User: A methionine sits between a leucine and a tyrosine on a helix of this target, a thioredoxin-like fold domain-containing protein from unclassified archaea. How does the starting nanobody meet it?

Target: MVLKSDRLFNSCKSMECRQKSRNERQAEVRIMTKKNANNNVLTVFTMPNCPNCPKVKEKCEEISKELGLEFKIVNIKEDPLEGLMYQVMETPSIALNDETLFFAENPSRAEIKKAIKMNLK

Starting nanobody: QVQLVESGGGLVQAGGSLRLSCAASGYTSGIKAMGWFRQAPGKEREGVAAMTISSGYTLYADSVKGRFTISRDKGKNTVYLQMDSLKPEDTATYYCAANVPTSLGRTKIQWGQGTQVTVSS

This is the structural model for those sequences.
């Protein structure tokens, strides 16, 4: 889980700063092949004719990249079994791993990130 | 806490039948649905069948409709998967799943350890 390099690394050009940046990136790369050692998966549940689904998908995809999570989209009309087991009856809904955190909501990016961080494995 | 204990897997020839059982124990009064998922090597886990505990409403994957039947004992938290007319493509590890309450009033999916089903041609 691995954090991507951020803007500080991109703006830093000194030899000393590049060495620190490389060490931090090496730590992220050593986590790389553990297949997300913590195995955190962010899921957005959708269905056809869902006006808020595009916004929530976009927010969650961006957050997943920021926090190093695997990102998954489930259409509950195509996969109603998954919807039932997550107790998702309306969309959009957001789950982290096996737990649904927001049901039929369009929460802010800050609210989503807070809920994720409090429930990471 | 809820524990799921699966049984009934094994090796069977194509055209044969198996019956899987999953007993839920522990704090089971909040379980709203139970079901079966499966995962073959190199494939993503997929839903097979599920039912709601209160109403008995059932769902099946298209690939198993007419061949598999989910059921439960009345008054118990034990579900069964009767698998008839088995095909080699049904070969997978089968997992029992239940949605269970969490301490925050949400639900999460609890998984069993899996039981192997192998269908030989």
């Amino acid at each position: 889980m691995v954090l991507k390099s951020d803007r500080l690394f991109n703006s830093c050009k000194s030899m000393e700063c590049r060495q620190k940046s490389r060490n931090e990136r090496q730590a992220e790369v050593r986590i790389m092949t553990k297949k997300n050692a913590n195995n955190n998966v962010l899921t957005v549940f959708t269905m056809p004719n869902c006006p808020n689904c595009p916004k929530v998908k976009e927010k969650c995809e961006e957050i997943s990249k920021e926090l190093g999570l695997e990102f998954k989209i489930v259409n509950i009309k195509e996969d109603p079994l998954e919807g039932l087991m997550y107790q998702v009856m309306e969309t959009p809904s957001i789950a982290l791993n096996d737990e649904t955190l927001f049901f039929a909501e369009n929460p802010s990016r800050a609210e989503i990130k807070k809920a994720i961080k409090m429930n990471l494995k | 806490q809820v524990q799921l204990v699966e049984s009934g897997g094994g090796l069977v020839q194509a055209g044969g039948s198996l019956r899987l059982s999953c007993a839920a124990s522990g704090y089971t009064s909040g379980i709203k649905a139970m079901g079966w998922f499966r995962q073959a090597p190199g494939k993503e886990r997929e839903g097979v069948a599920a039912m709601t505990i209160s109403s008995g409403y059932t769902l099946y994957a298209d690939s198993v409709k007419g061949r598999f039947t989910i059921s439960r004992d009345k008054g118990k938290n034990t579900v069964y998967l009767q698998m008839d007319s088995l095909k080699p493509e049904d070969t997978a590890t089968y997992y029992c799943a239940a949605n269970v309450p969490t301490s925050l009033g949400r639900t999460k999916i609890q998984w069993g350890q899996g039981t192997q089903v192998t269908v030989s041609s």

Reply: Binder F37 and I109 rest against that methionine, target M85, while CDR3 also reaches the target's acidic D98 and E99. Numbering is sequential along each chain, not by an antibody scheme. All structures and outcomes here are computed predictions, not measurements.

User: The first trial is I109→Y in CDR3. The isoleucine contacts target M85, Y86 and D98, sharing a backbone hydrogen bond with D98. What happens?

Reply: It underperforms the start by a wide margin in silico. In a different pose, the tyrosine hydrogen-bonds to the backbone of target M85 and touches Q87. Its rigid ring probably fits the original space poorly.

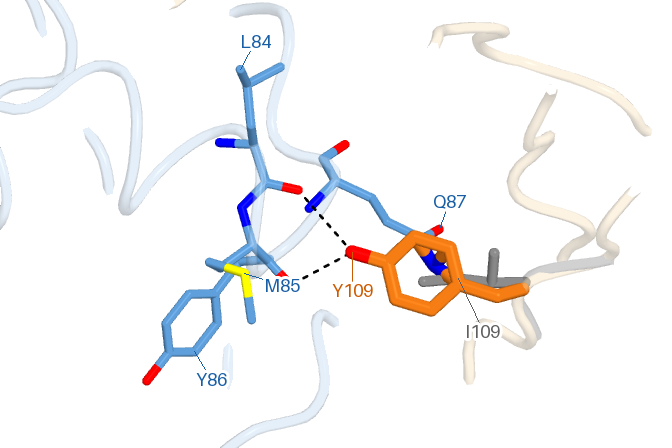
I109→Y near target M85 and Q87, with the old binder overlaid on the new pose: old side chain gray, new orange, target residues blue. The close-ups each come from a single predicted structure, whose polar contacts are dashed; only those that persist from model to model count as bonds in the text.

User: And R106→G, where the CDR3 arginine lies against target L101?

Reply: This substitution heavily underperforms. Glycine keeps no stable contact, and may also make the loop too flexible.

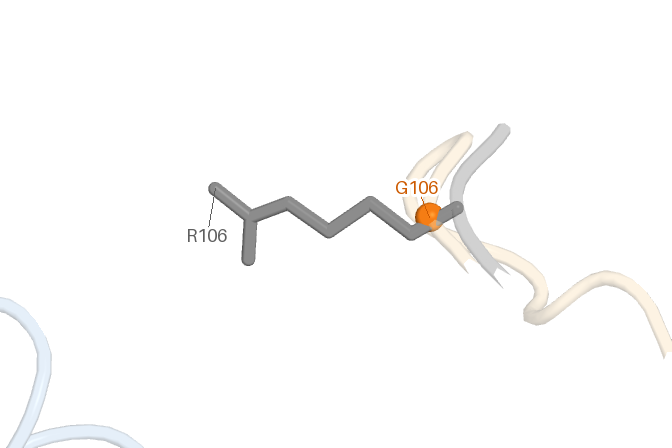
R106→G, with the old binder overlaid on the new pose.

User: Next come A98→M and I109→R in CDR3. The alanine grazes target M85, beside the isoleucine's M85, Y86 and D98 patch.

Reply: The pair roughly ties the baseline and is not kept. The new methionine still only grazes target M85. Arginine preserves the isoleucine's contacts, adding salt bridges to target E82 and D98 and a hydrogen bond to Y86. The cost of burying charge may offset those gains.

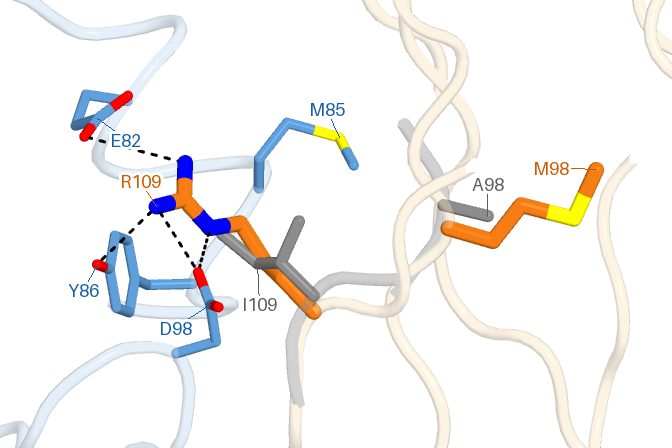
A98→M and I109→R with target E82, M85, Y86 and D98.

User: What about K32→H with T102→D? The CDR1 lysine touches target Q87, and the CDR3 threonine hydrogen-bonds to E99.

Reply: Together they underperform severely, and no reliable pose emerges. Aspartate might repel target E99, but the two effects cannot be separated.

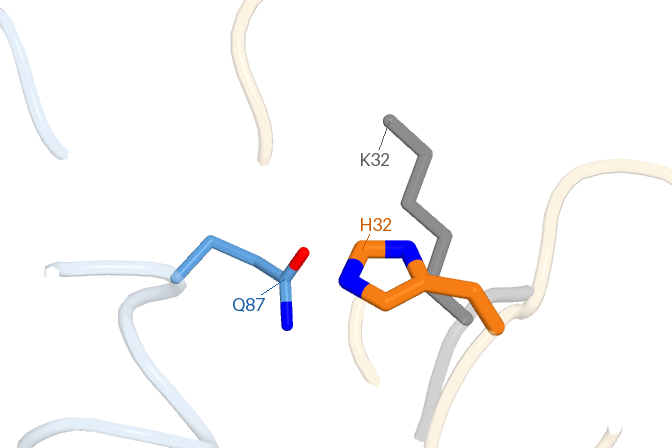
K32→H near target Q87, with the variant placed on the earlier pose.

User: Then N99→I and I109→T? The CDR3 asparagine meets target Q87, next to the isoleucine's partners M85 and Y86.

Reply: The variant falls far below the baseline, its placement uncertain. Losing a polar amide, shrinking a hydrophobic side chain, or both could be responsible.

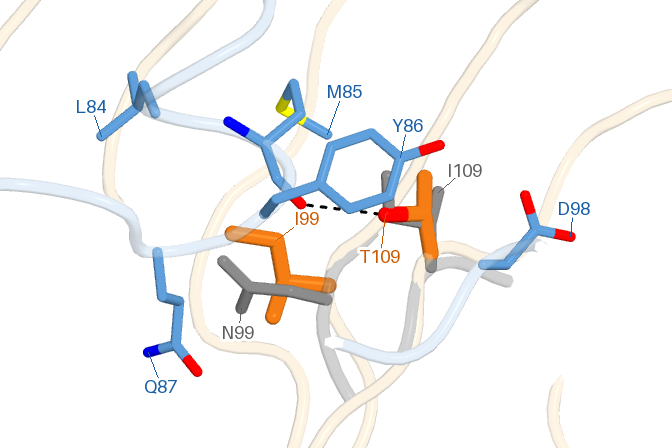
N99→I and I109→T with target M85, Y86, Q87 and D98.

User: How does N99→Y fare alone, at that contact with target Q87?

Reply: It greatly underperforms in silico. There is no dependable pose to interpret, though a large ring could crowd the target helix.

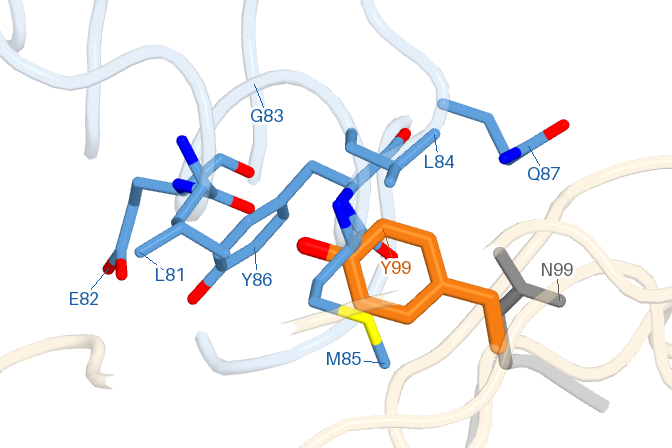
N99→Y near target L84, M85 and Q87, with the variant placed on the earlier pose.

User: What does R106→K do, where arginine meets target L101?

Reply: It underperforms. Lysine retains both the charge and the L101 contact, so the contacts leave this unexplained. Arginine's broader, flatter tip may matter.

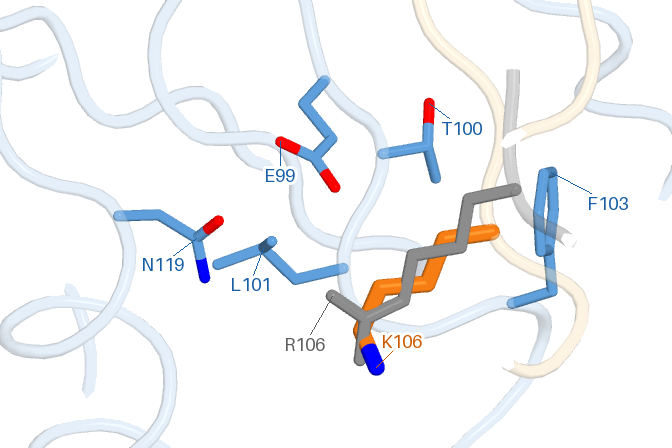
R106→K with target E99, L101 and F103.

User: Now G35→E in CDR1 with R106→S. The glycine brushes target M85, and the arginine rests on L101.

Reply: The combination underperforms the baseline. Glutamate lies against target L81 and M85, while serine touches L101 and hydrogen-bonds to E99. A charge beside hydrophobic residues could be costly, as could losing arginine.

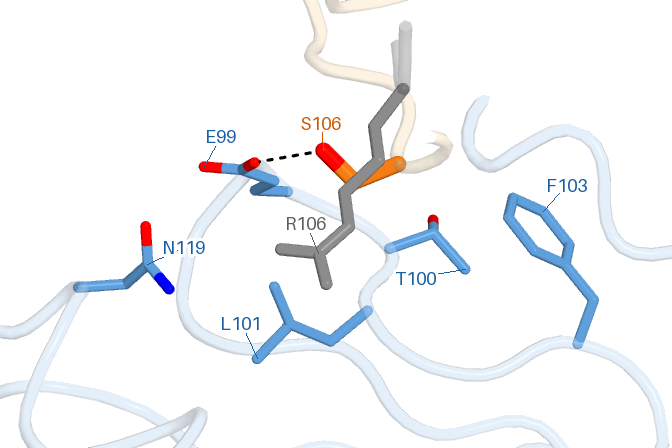
R106→S with target E99, T100 and L101.

User: And K108→N, replacing the CDR3 lysine against target E99?

Reply: The predicted loss is large, with no trustworthy pose. A long, positive side chain plausibly suits this acidic stretch better than a short, neutral one.

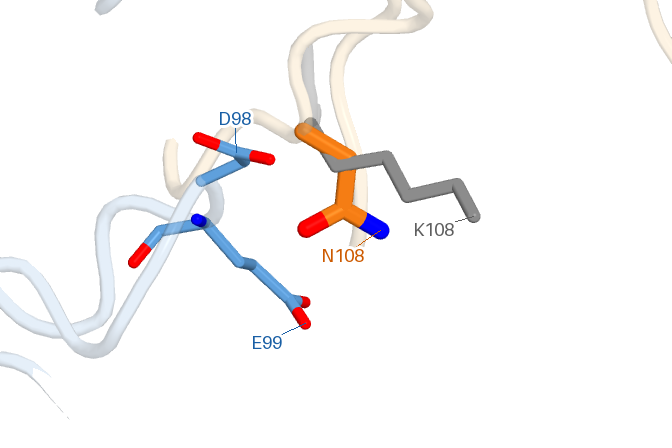
K108→N near target D98 and E99, with the variant placed on the earlier pose.

User: What about A50→Y in CDR2? The alanine only just reaches target L81, L84 and M85.

Reply: It outperforms the start in silico and becomes the baseline. Tyrosine presses against all three, probably covering hydrophobic surface that alanine leaves open. Binder F37 gains contact with target E82, binder A97 with M85, and binder R106 forms a salt bridge with E99. Meanwhile, binder K32 leaves target Q87, and binder A33 and T52 leave L84.

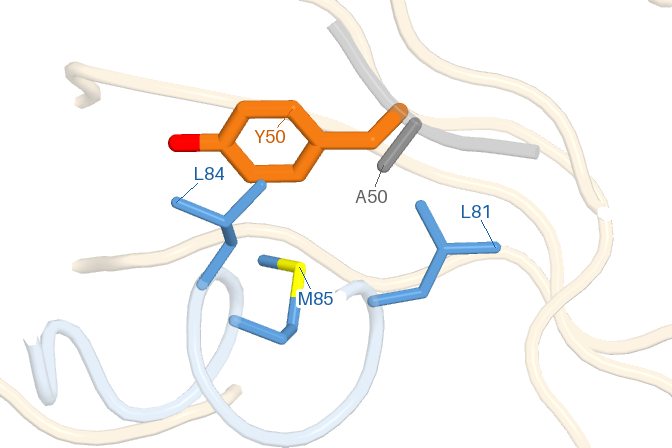
A50→Y with target L81, L84 and M85.

User: On that baseline, what does I109→S do? Isoleucine still sits against target M85, Y86 and D98.

Reply: It underperforms sharply. The backbone hydrogen bond to target D98 survives, but the packing disappears, the pose shifts and binder A97 loses target M85. The backbone bond alone seems insufficient without a substantial side chain.

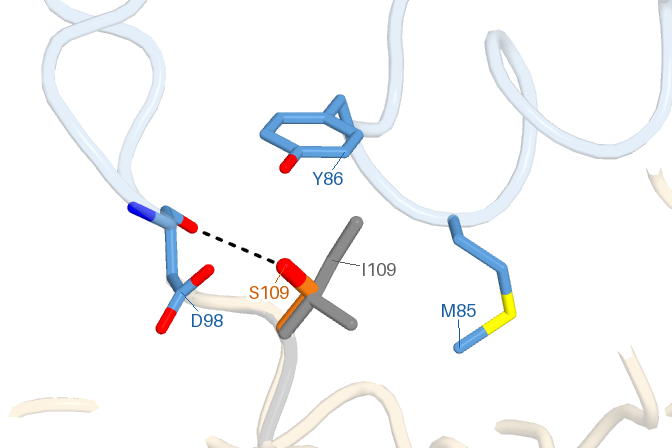
I109→S near target M85, Y86 and D98, with the old binder overlaid on the new pose.

User: Next is T107→A in CDR3, where threonine hydrogen-bonds to target Q87.

Reply: Alanine underperforms. It still touches Q87, but the hydrogen bond is gone, suggesting that the hydroxyl contributes.

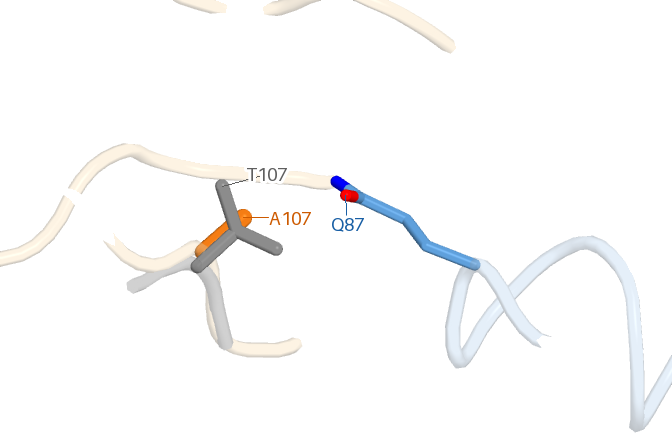
T107→A beside target Q87.

User: And R106→Y? Arginine now contacts target L101 and makes a salt bridge with E99.

Reply: This trial underperforms by a long way. The nanobody adopts another pose, with tyrosine against target L101, F102, A115 and M118, and hydrogen-bonded to N119. Those contacts apparently cannot replace the arrangement that arginine supports.

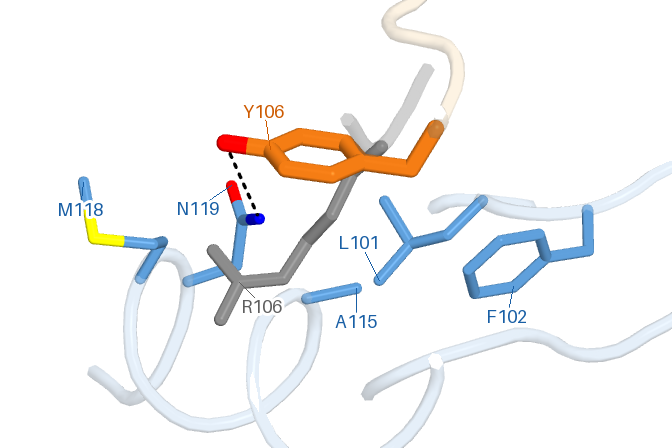
R106→Y near target L101, F102, A115 and N119, with the old binder overlaid on the new pose.

User: What about Y50→H with T102→K? The tyrosine covers target L81, L84 and M85, while the threonine now skims E99.

Reply: The pair outperforms the baseline in silico, and both carry forward. In a shifted pose, histidine rests on target L84 and lysine forms a salt bridge with E99, while binder R106 loses its own. Binder K32 and L59 gain contacts with target Q87 and L84 respectively, and binder T107 makes a backbone hydrogen bond with target T100. Charge pairing and a smaller ring may both help, but neither is tested alone.

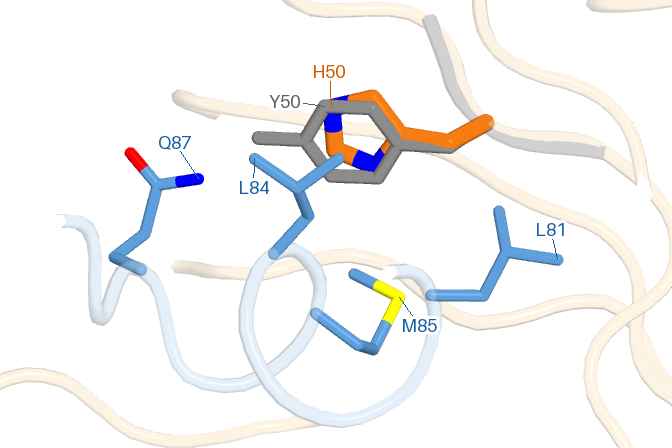
Y50→H near target L81, L84 and M85, with the old binder overlaid on the new pose.

User: Then H50→A with N99→L? Histidine touches target L84, while asparagine meets Q87 and hydrogen-bonds to the M85 backbone.

Reply: They underperform drastically, leaving the pose unresolved. Leucine's side chain cannot hydrogen-bond, and alanine offers less surface. Other replacements of binder N99 also fare poorly, which casts suspicion on leucine without isolating it.

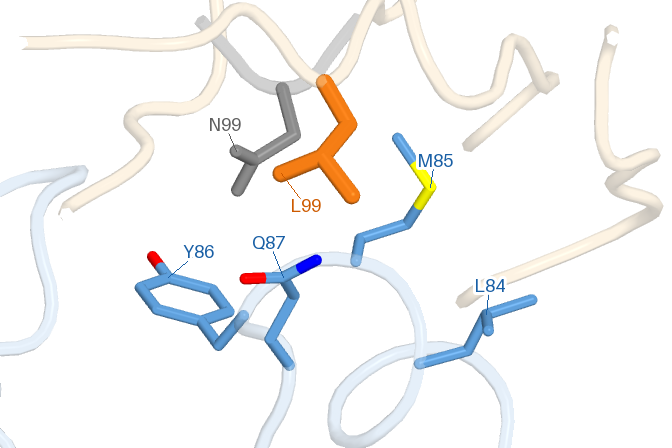
N99→L with target L84, M85, Y86 and Q87.

User: How about Y57→N in CDR2 and G105→W in CDR3? The originals lightly touch target L84 and F103, respectively.

Reply: The result is far below the baseline. Asparagine holds no lasting contact, and tryptophan merely brushes target T100 and F103. As the pose shifts, binder T107 loses its packing against target F103, and binder I109 against D98. Added bulk may displace CDR3, though either substitution could contribute.

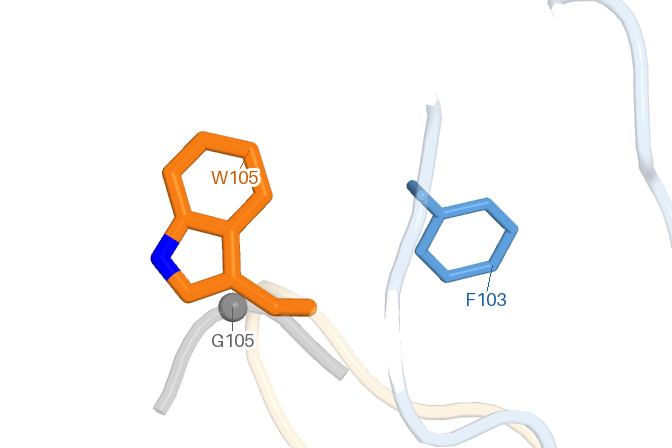
G105→W beside target F103.

User: And K108→L, with the lysine now only grazing target D98 and E99?

Reply: It strongly underperforms in silico. The pose changes, and leucine finds no consistent partner. As with asparagine here, losing positive charge near the acidic pair is a plausible cause.

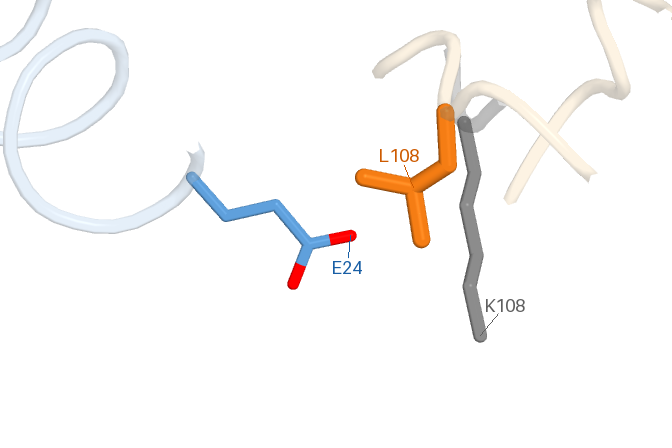
K108→L near target E24, with the old binder overlaid on the new pose.

User: Which design comes out best overall?

Reply: The one carrying A50→H and T102→K relative to the start, which it outperforms in silico with a confidently predicted interface.

Final nanobody: QVQLVESGGGLVQAGGSLRLSCAASGYTSGIKAMGWFRQAPGKEREGVAHMTISSGYTLYADSVKGRFTISRDKGKNTVYLQMDSLKPEDTATYYCAANVPKSLGRTKIQWGQGTQVTVSS

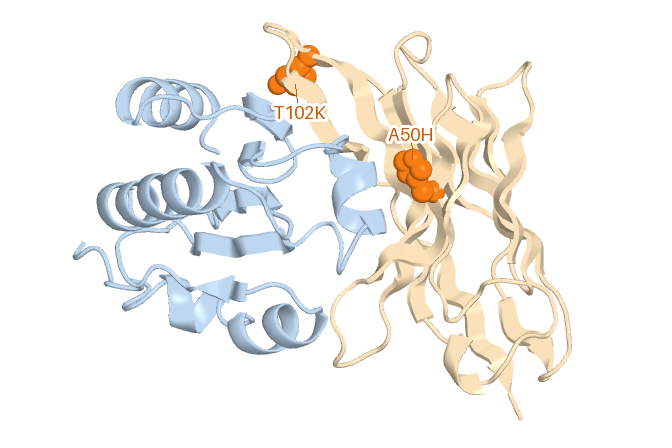
The whole final complex, with the target pale blue, the binder pale orange and side chains that differ from the start as orange spheres.

User: What does this target want from a binder?

Reply: The predictions favor covering the hydrophobic helix while complementing the neighboring acids. Binder F37, A97 and I109 surround target M85, and binder H50 and L59 cover L84. Position 50 appears to suit a ring, and 109 a side chain with substantial aliphatic length, while 99 favors its small, hydrogen-bonding asparagine.

Around target D98, E99 and L101, the predictions favor lysine at binder 102 (tested only alongside H50), arginine at 106 and lysine at 108. Binder T107 and I109 supply backbone hydrogen bonds, and framework W111 hydrogen-bonds to target D98.

They disfavor replacing binder N99 or R106, neutralizing K108, trimming T107 to alanine, or putting serine or tyrosine at 109.